# Side-chain preferences at a helical site on a DUF302 protein

An arginine, long and positively charged, projects from a helix of the target, a DUF302 domain-containing protein from Agaricomycetes. Around it lie small alanines, a leucine, further polar residues and a neighboring strand. A 66-residue minibinder was varied against this site. All structures and binding outcomes described here were computed rather than measured.

Target sequence: MSLSTQIAGAVKDYTAQRVALTSKKSIKDVLAALDVEVNKEGGRANTLRIIANAQTKEELEAGMDELTKGGKLDFVLFATFSHSRWLAIYLGREFPETHVYIIGNPLIAQTMLQHDIAAGLHIPPKLLVTEIEGGKGTTVVFDLPSSVIAVGNNVSPELKKAAEGLDEKLERLVRKVLS

Starting binder: SKYLFDVKEEEVEDGKGLRSISTFIAINRKTGKVHSVRIDLTNKGDDHFYQAWFLFILYFTYYKDR

Predicted structure:
């Protein structure tokens, strides 16, 4: 009996859309632009502090208004990691510079989570920023939010519309930082 | 959360040079009791700061009083 037969009733198949956008801009310059667009400097410890400390809707809204510079930014930075350093140690060779950015906004997230809490599997969204071999540019990769959130049977119109709105904001951000 | 979180970041000079110190703070909202952890993050990347800060918040949000 195959493993897929054992879990068949628990499996939900869907087709995701992976977006990869490329620029000749250096990874250093792309990351600097991304850090501005997600308010890395202003956020740092404050993003998680504000979210964790909020006890009312109004406190969360006020904190996010500050972090998004009065709504001028769509997203704030939650965390980054890099796989390239530990991977180089383990495999004994160098890897392209790469960074995972976890970015989001609870005020956007709630527009999807209220209709399907399972959207939380893909919220906050992640960007993968990686250097093209030979320093020839930068690629940013992400899965299109609607393709991984608004999936399966009985997706509400509200969930689909909100997830498609997130698609637009995320693509706009990535094109801006690559421009 | 039962706790109010704060963080203090400072650079201090010691006998071996400039140190980057982070103090993570959790204040029990009911009792006022203060819990803190002082961590030397000198020459650590932002990844280490985010990891430590996230784990501190998680501990007090979900585990401290269980």

The binder initially met the target through its first strand, its helix and Arg29 in a loop. Each round applied swaps to the baseline, the best binder found up to that point.

## The first strand and the start of the helix

With Tyr3Asn installed, the design was predicted to be a roughly equivalent binder. Both side chains only grazed the target's Asn53, and small gains and losses of contact elsewhere apparently balanced. The baseline stood.

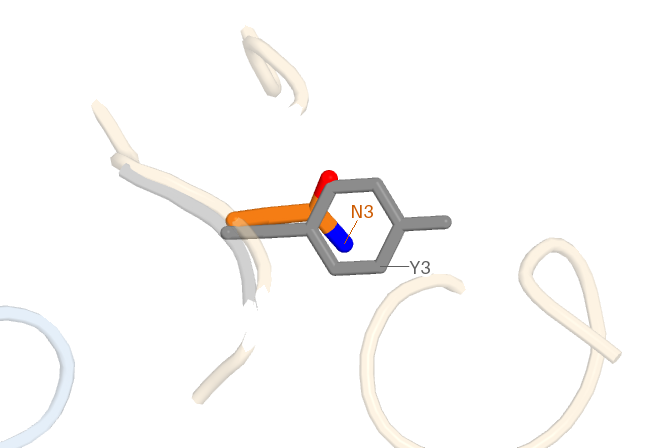
Tyr3Asn, with the old side chain in gray and the new in orange; target residues, blue in close-ups, are too distant to appear. Dashes in these pictures mark polar contacts in a single prediction; some don't hold up in repeat predictions, and the text doesn't count them.

With Arg29Glu, Phe49Glu and Tyr50Trp in place, predicted engagement was far worse than the baseline's, and no reliable pose emerged. Arg29 had hydrogen-bonded to the target's Asn53 backbone and Gln55, while both aromatic rings had rested on its Arg44. Glutamate could replace neither a hydrogen-bond donor nor a ring, though no swap could be blamed individually.

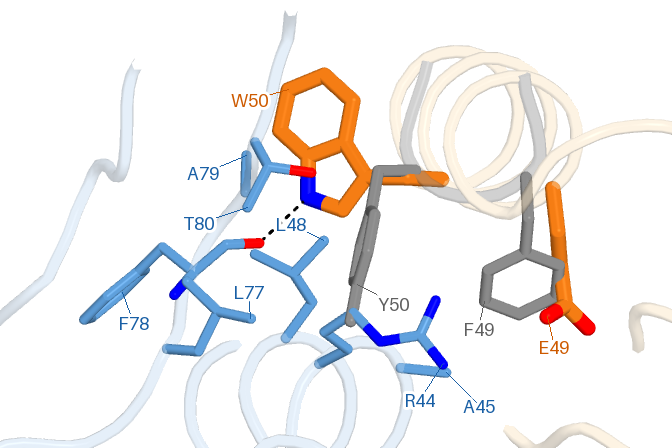
Tyr50Trp and Phe49Glu beside target Arg44, Ala45, Leu48 and Leu77 to Thr80.

The predicted effect of Tyr50Arg on binding was strongly favorable. Tyrosine had lain against the target's Arg44 and Ala79. Arginine still packed against Arg44, added Leu77, and hydrogen-bonded to the backbones of Lys40 and Leu77. Its long chain and multiple donors probably let it bridge the target's helix and strand despite the nearby positive charge. This design became the baseline.

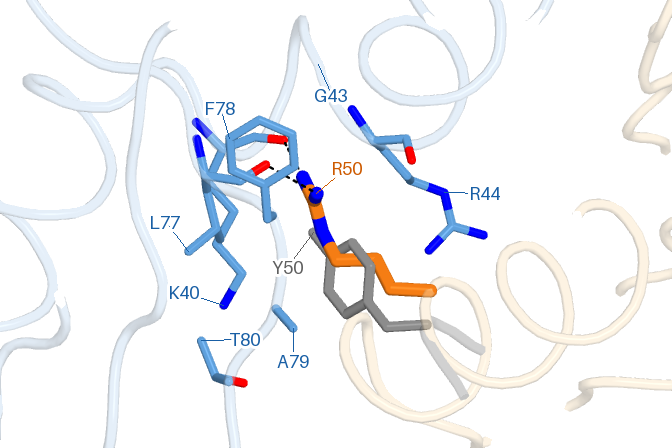
Tyr50Arg among target Lys40, Gly43, Arg44 and Leu77 to Thr80.

After Arg50Trp, the modelled interface was plausibly less stable. Tryptophan lay against the target's Leu48, Phe78 and Ala79 and bonded to the Phe78 backbone, but gave up the links to Lys40 and Leu77. Aromatic packing seemed a poor exchange for that bridge, and arginine was retained.

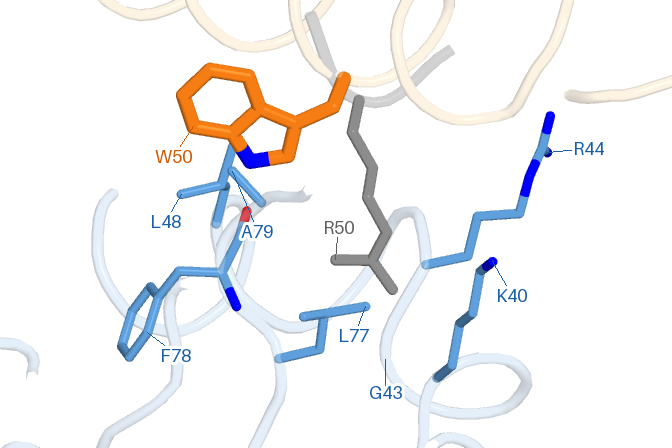
Arg50Trp near target Lys40, Arg44, Leu48 and Leu77 to Ala79.

## The helix face and the adjoining strand

Carrying Asp46Asn, Phe49Gln and Ile57Lys, the design was predicted to be a far inferior binder and could not be placed with confidence. The swaps removed the charge pairing Asp46 with the target's Arg44, the ring covering its Arg44 and Ala45, and the nonpolar partner of its Leu48. Any of these losses could have contributed.

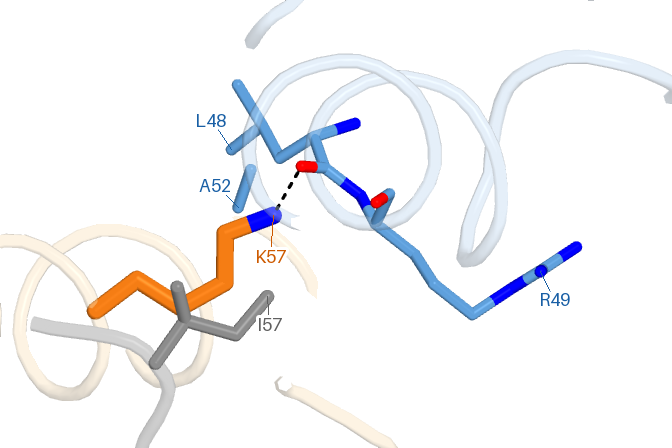
Ile57Lys beside target Leu48, Arg49 and Ala52.

With Ser1Arg, Phe5Leu and Phe49Ser, the target was engaged far worse in the prediction, and the binding mode was unresolved. Ser1 had been peripheral, whereas Phe5 had covered the target's Ala52 and Phe49 its Arg44 and Ala45. Losing both rings was a likely, though unisolated, cause.

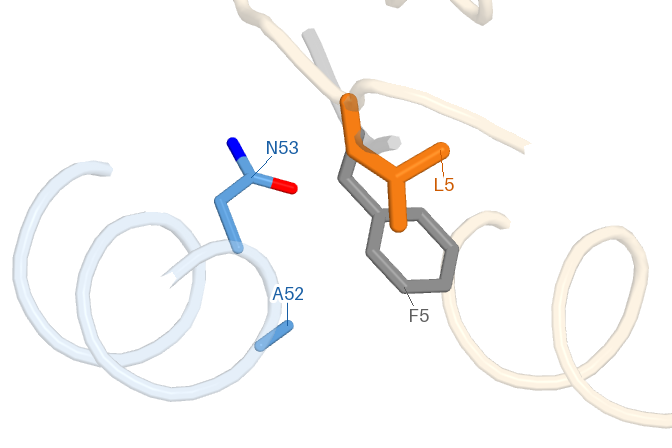
Phe5Leu near target Ala52 and Asn53.

Ile57Val had an unfavorable predicted effect on binding. Isoleucine had packed against the target's Leu48; valine, one carbon shorter, merely brushed Ala52. The binder's Arg50 also lost its hold on target Leu77, suggesting that a small gap here could disturb the seating of the helix. Isoleucine stayed.

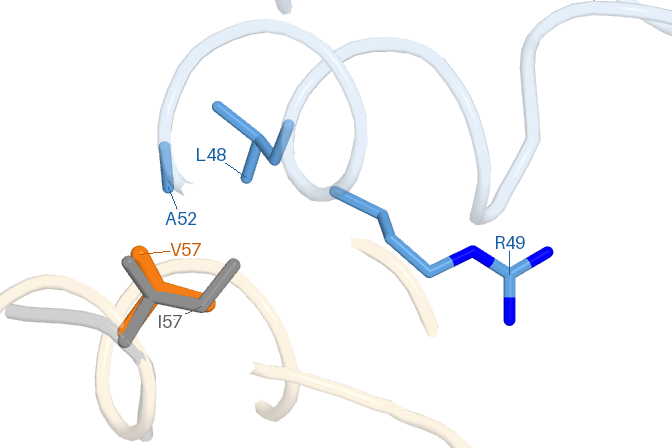
Ile57Val beside target Leu48, Arg49 and Ala52.

After Arg29Ser, Phe49Leu and Trp53Tyr, the computed interface appeared far less stable, with no dependable pose. Trp53 had lain across the target's Ala45, Leu48 and Arg49 while hydrogen-bonding to the Ala45 backbone. Each replacement was smaller than the original, so lost reach and coverage may have acted together.

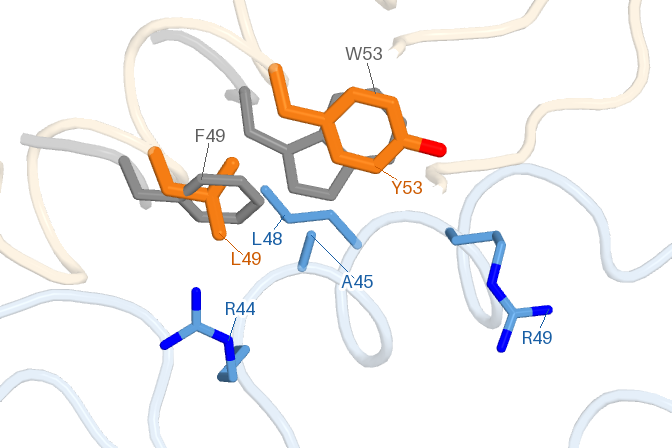
Trp53Tyr and Phe49Leu against target Arg44, Ala45, Leu48 and Arg49.

With Leu4Asn, Phe5Ile and Asp6Arg installed, the prediction was of a much inferior binder. Asn4 traded packing on the target's Asn53 for a hydrogen bond, and Ile5 kept the backbone bond to that residue but left Ala52 uncovered. Arg6 abolished a salt bridge to target Arg49, putting like charges near each other. The binder's Arg50 and Trp53 also slipped from target Leu77 and Leu48, respectively.

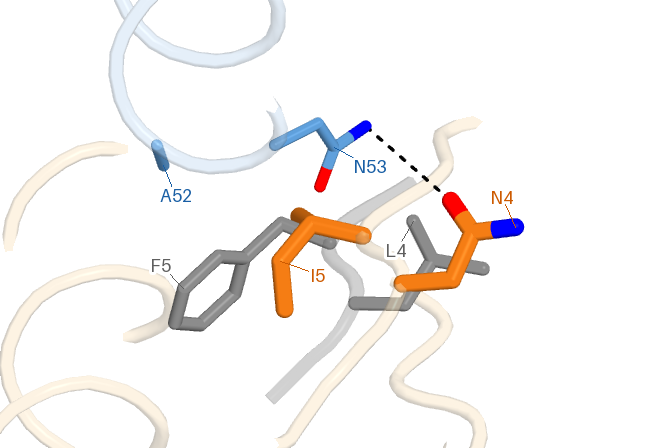
Phe5Ile and Leu4Asn near target Ala52 and Asn53.

## The arginine flank and the surrounding surface

With Glu9Asp, Phe49Met and Ile57Val in place, predicted engagement fell far below the baseline's. Asp9 preserved the salt bridge to target Arg44, and Met49 still packed against Arg44 and Ala45. Val57 again lost target Leu48, but had cost less on its own, and the contacts did not explain the additional decline.

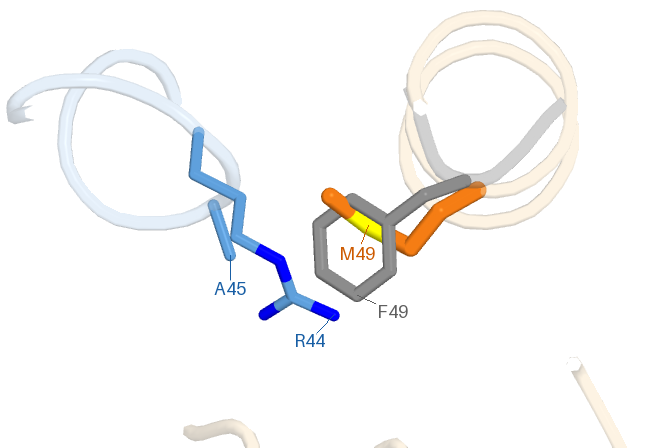
Phe49Met beside target Arg44 and Ala45.

Together, Glu9Asp, His35Tyr and Lys44Tyr were predicted to affect binding favorably. The shorter acid still paired with the target's Arg44, although the binder's Asp46 no longer did. Binder positions 35 and 44 made no persistent target contact before or after. The contacts left the gain unexplained, and all three swaps entered the baseline.

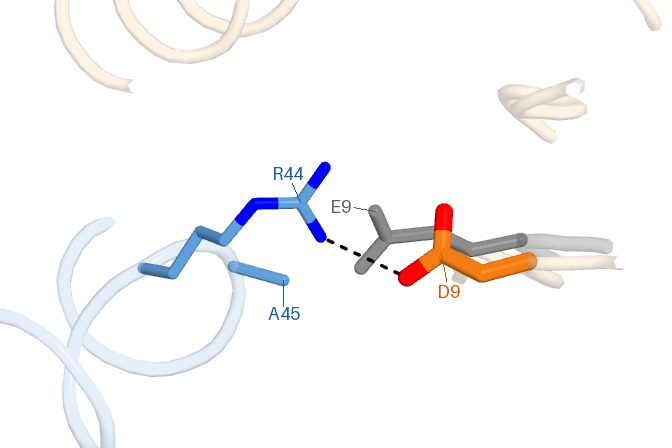
Glu9Asp beside target Arg44 and Ala45.

After Asp9Lys, Arg29Gln and Trp53Phe, the modelled interface was apparently far less stable, and its geometry was uncertain. Lysine reversed the charge facing target Arg44, glutamine shortened the side chain that had reached Asn53 and Gln55, and phenylalanine lacked the indole NH able to bond to the Ala45 backbone. Their separate costs were unknown.

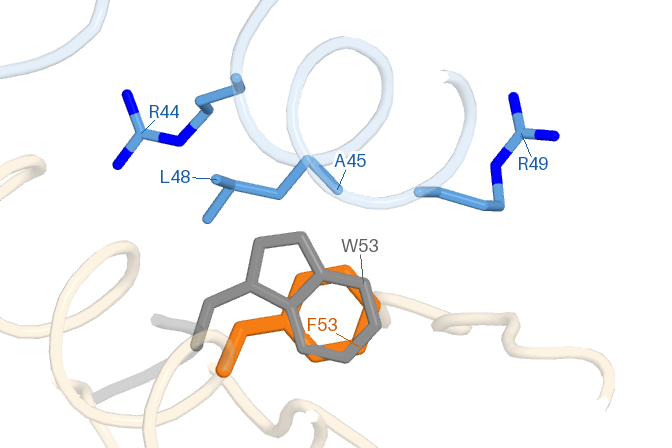
Trp53Phe against target Arg44, Ala45, Leu48 and Arg49.

## The contacts along target Ala45 to Asn53

With Tyr3Thr, Ser22Glu and Trp53Val installed, the design was expected to be a far inferior binder, and no convincing complex was obtained. Tyr3 and Ser22 had only skimmed the target. Replacing the broad indole with valine was therefore the likeliest cause, though it was not tested alone.

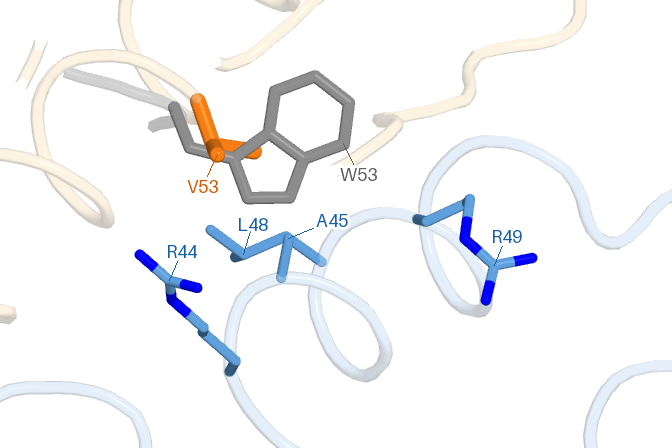
Trp53Val against target Arg44, Ala45, Leu48 and Arg49.

With Phe5Ser in place, predicted engagement was far worse, and the binder found no settled position. Phenylalanine had covered the target's Ala52 while its backbone bonded to Asn53. Serine could in principle make the same backbone bond, so the ring itself appeared important, whether for packing on the target or for supporting the binder's strand.

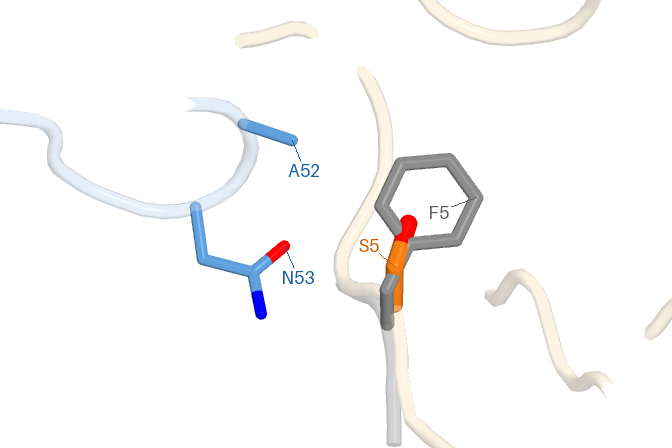
Phe5Ser near target Ala52 and Asn53.

The combination of Lys33Glu, Phe54Ala and Leu58Gln had a favorable predicted effect on binding. Phe54 had packed against the target's Leu48, which alanine scarcely reached, and positions 33 and 58 made no lasting target contact in either form. The ring was evidently dispensable in this combination, but no new contact accounted for the gain. All three swaps were carried forward.

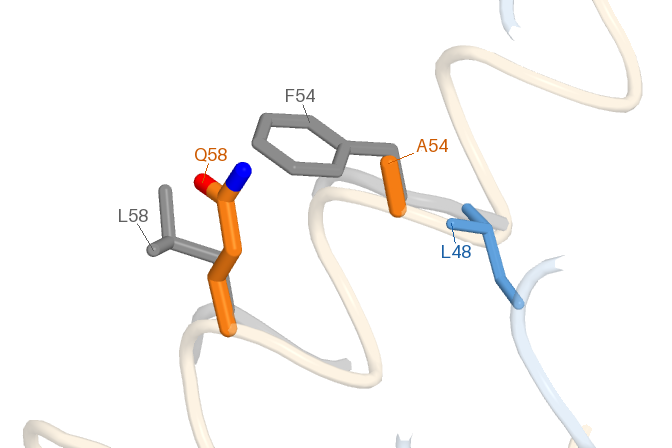
Phe54Ala and Leu58Gln, with target Leu48.

After Trp53Gly, the computed interface appeared far less stable. The hydrogen bond to the target's Ala45 backbone and the packing across Ala45, Leu48 and Arg49 gave way to a marginal touch on Leu48. This lone swap isolated the value of the tryptophan, although glycine may also have loosened the helix.

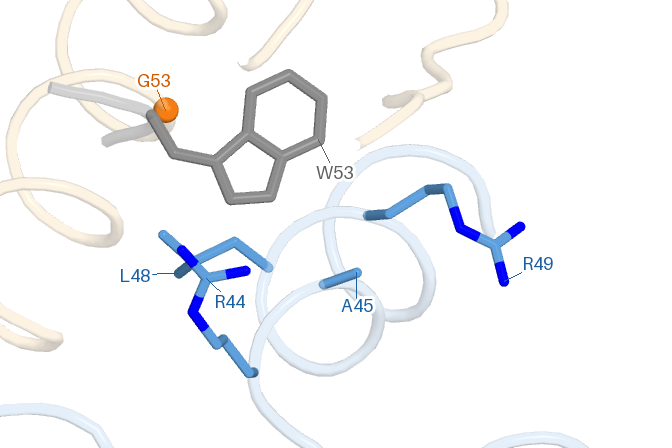
Trp53Gly against target Arg44, Ala45, Leu48 and Arg49.

Bearing Arg29Tyr, Arg50Gln and Trp53Glu, the design was predicted to be a far inferior binder and yielded no trustworthy pose. The swaps replaced the side chains that had bonded to the target's backbone at Asn53, Lys40, Leu77 and Ala45, and probably left an acid facing its nonpolar Leu48. The baseline was unchanged.

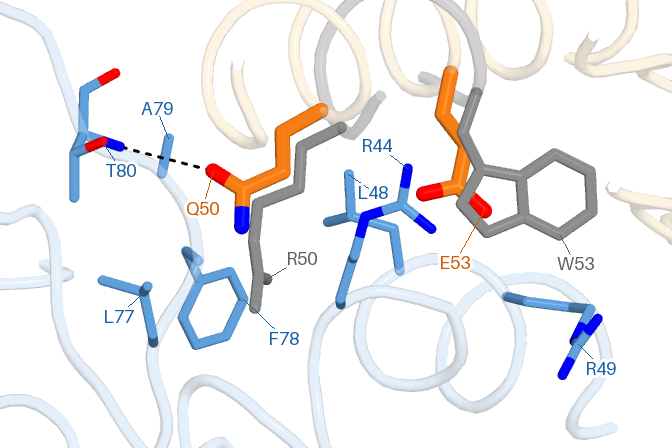
Arg50Gln and Trp53Glu near target Arg44, Leu48, Arg49 and Leu77 to Thr80.

## The interface as a whole

The best design combined Glu9Asp, Lys33Glu, His35Tyr, Lys44Tyr, Tyr50Arg, Phe54Ala and Leu58Gln. It was predicted to bind far better than the starting binder, through a confidently modelled interface.

Final binder: SKYLFDVKDEEVEDGKGLRSISTFIAINRKTGEVYSVRIDLTNYGDDHFRQAWALFIQYFTYYKDR

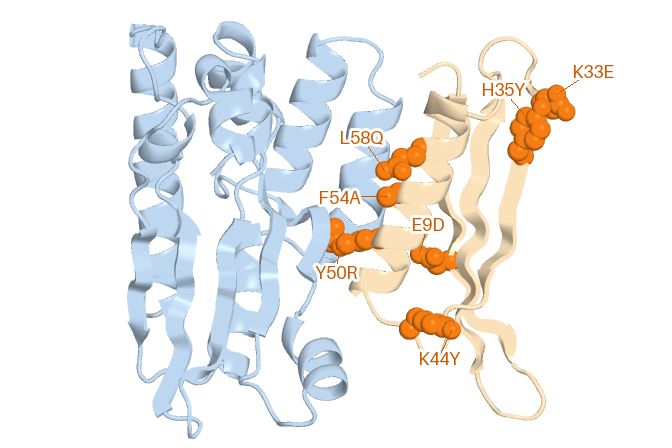
The final complex, with the target in pale blue, the binder in pale orange and side chains differing from the start as orange spheres.

The predictions favored four binder residues whose value was shown by single swaps. Arg50 supplied a long hydrogen-bond donor reaching the target's backbone at Lys40 and Leu77, and outperformed both aromatic alternatives. Trp53 covered target Ala45, Leu48 and Arg49 while bonding to the backbone. Phe5 provided a ring over target Ala52, and Ile57 a nonpolar side chain long enough to reach Leu48.

Less directly, the predictions favored acids at binder positions 6 and 9, opposite target Arg49 and Arg44, along with Phe49 over target Arg44 and Ala45, and Arg29 beside target Asn53 and Gln55. Every design that replaced Phe49 or Arg29, or reversed either acid's charge, fared far worse, but always alongside other swaps. Such changes were best avoided, as was shrinking the side chains at binder positions 5, 53 and 57. Position 3 tolerated asparagine, and position 54 did not require a ring.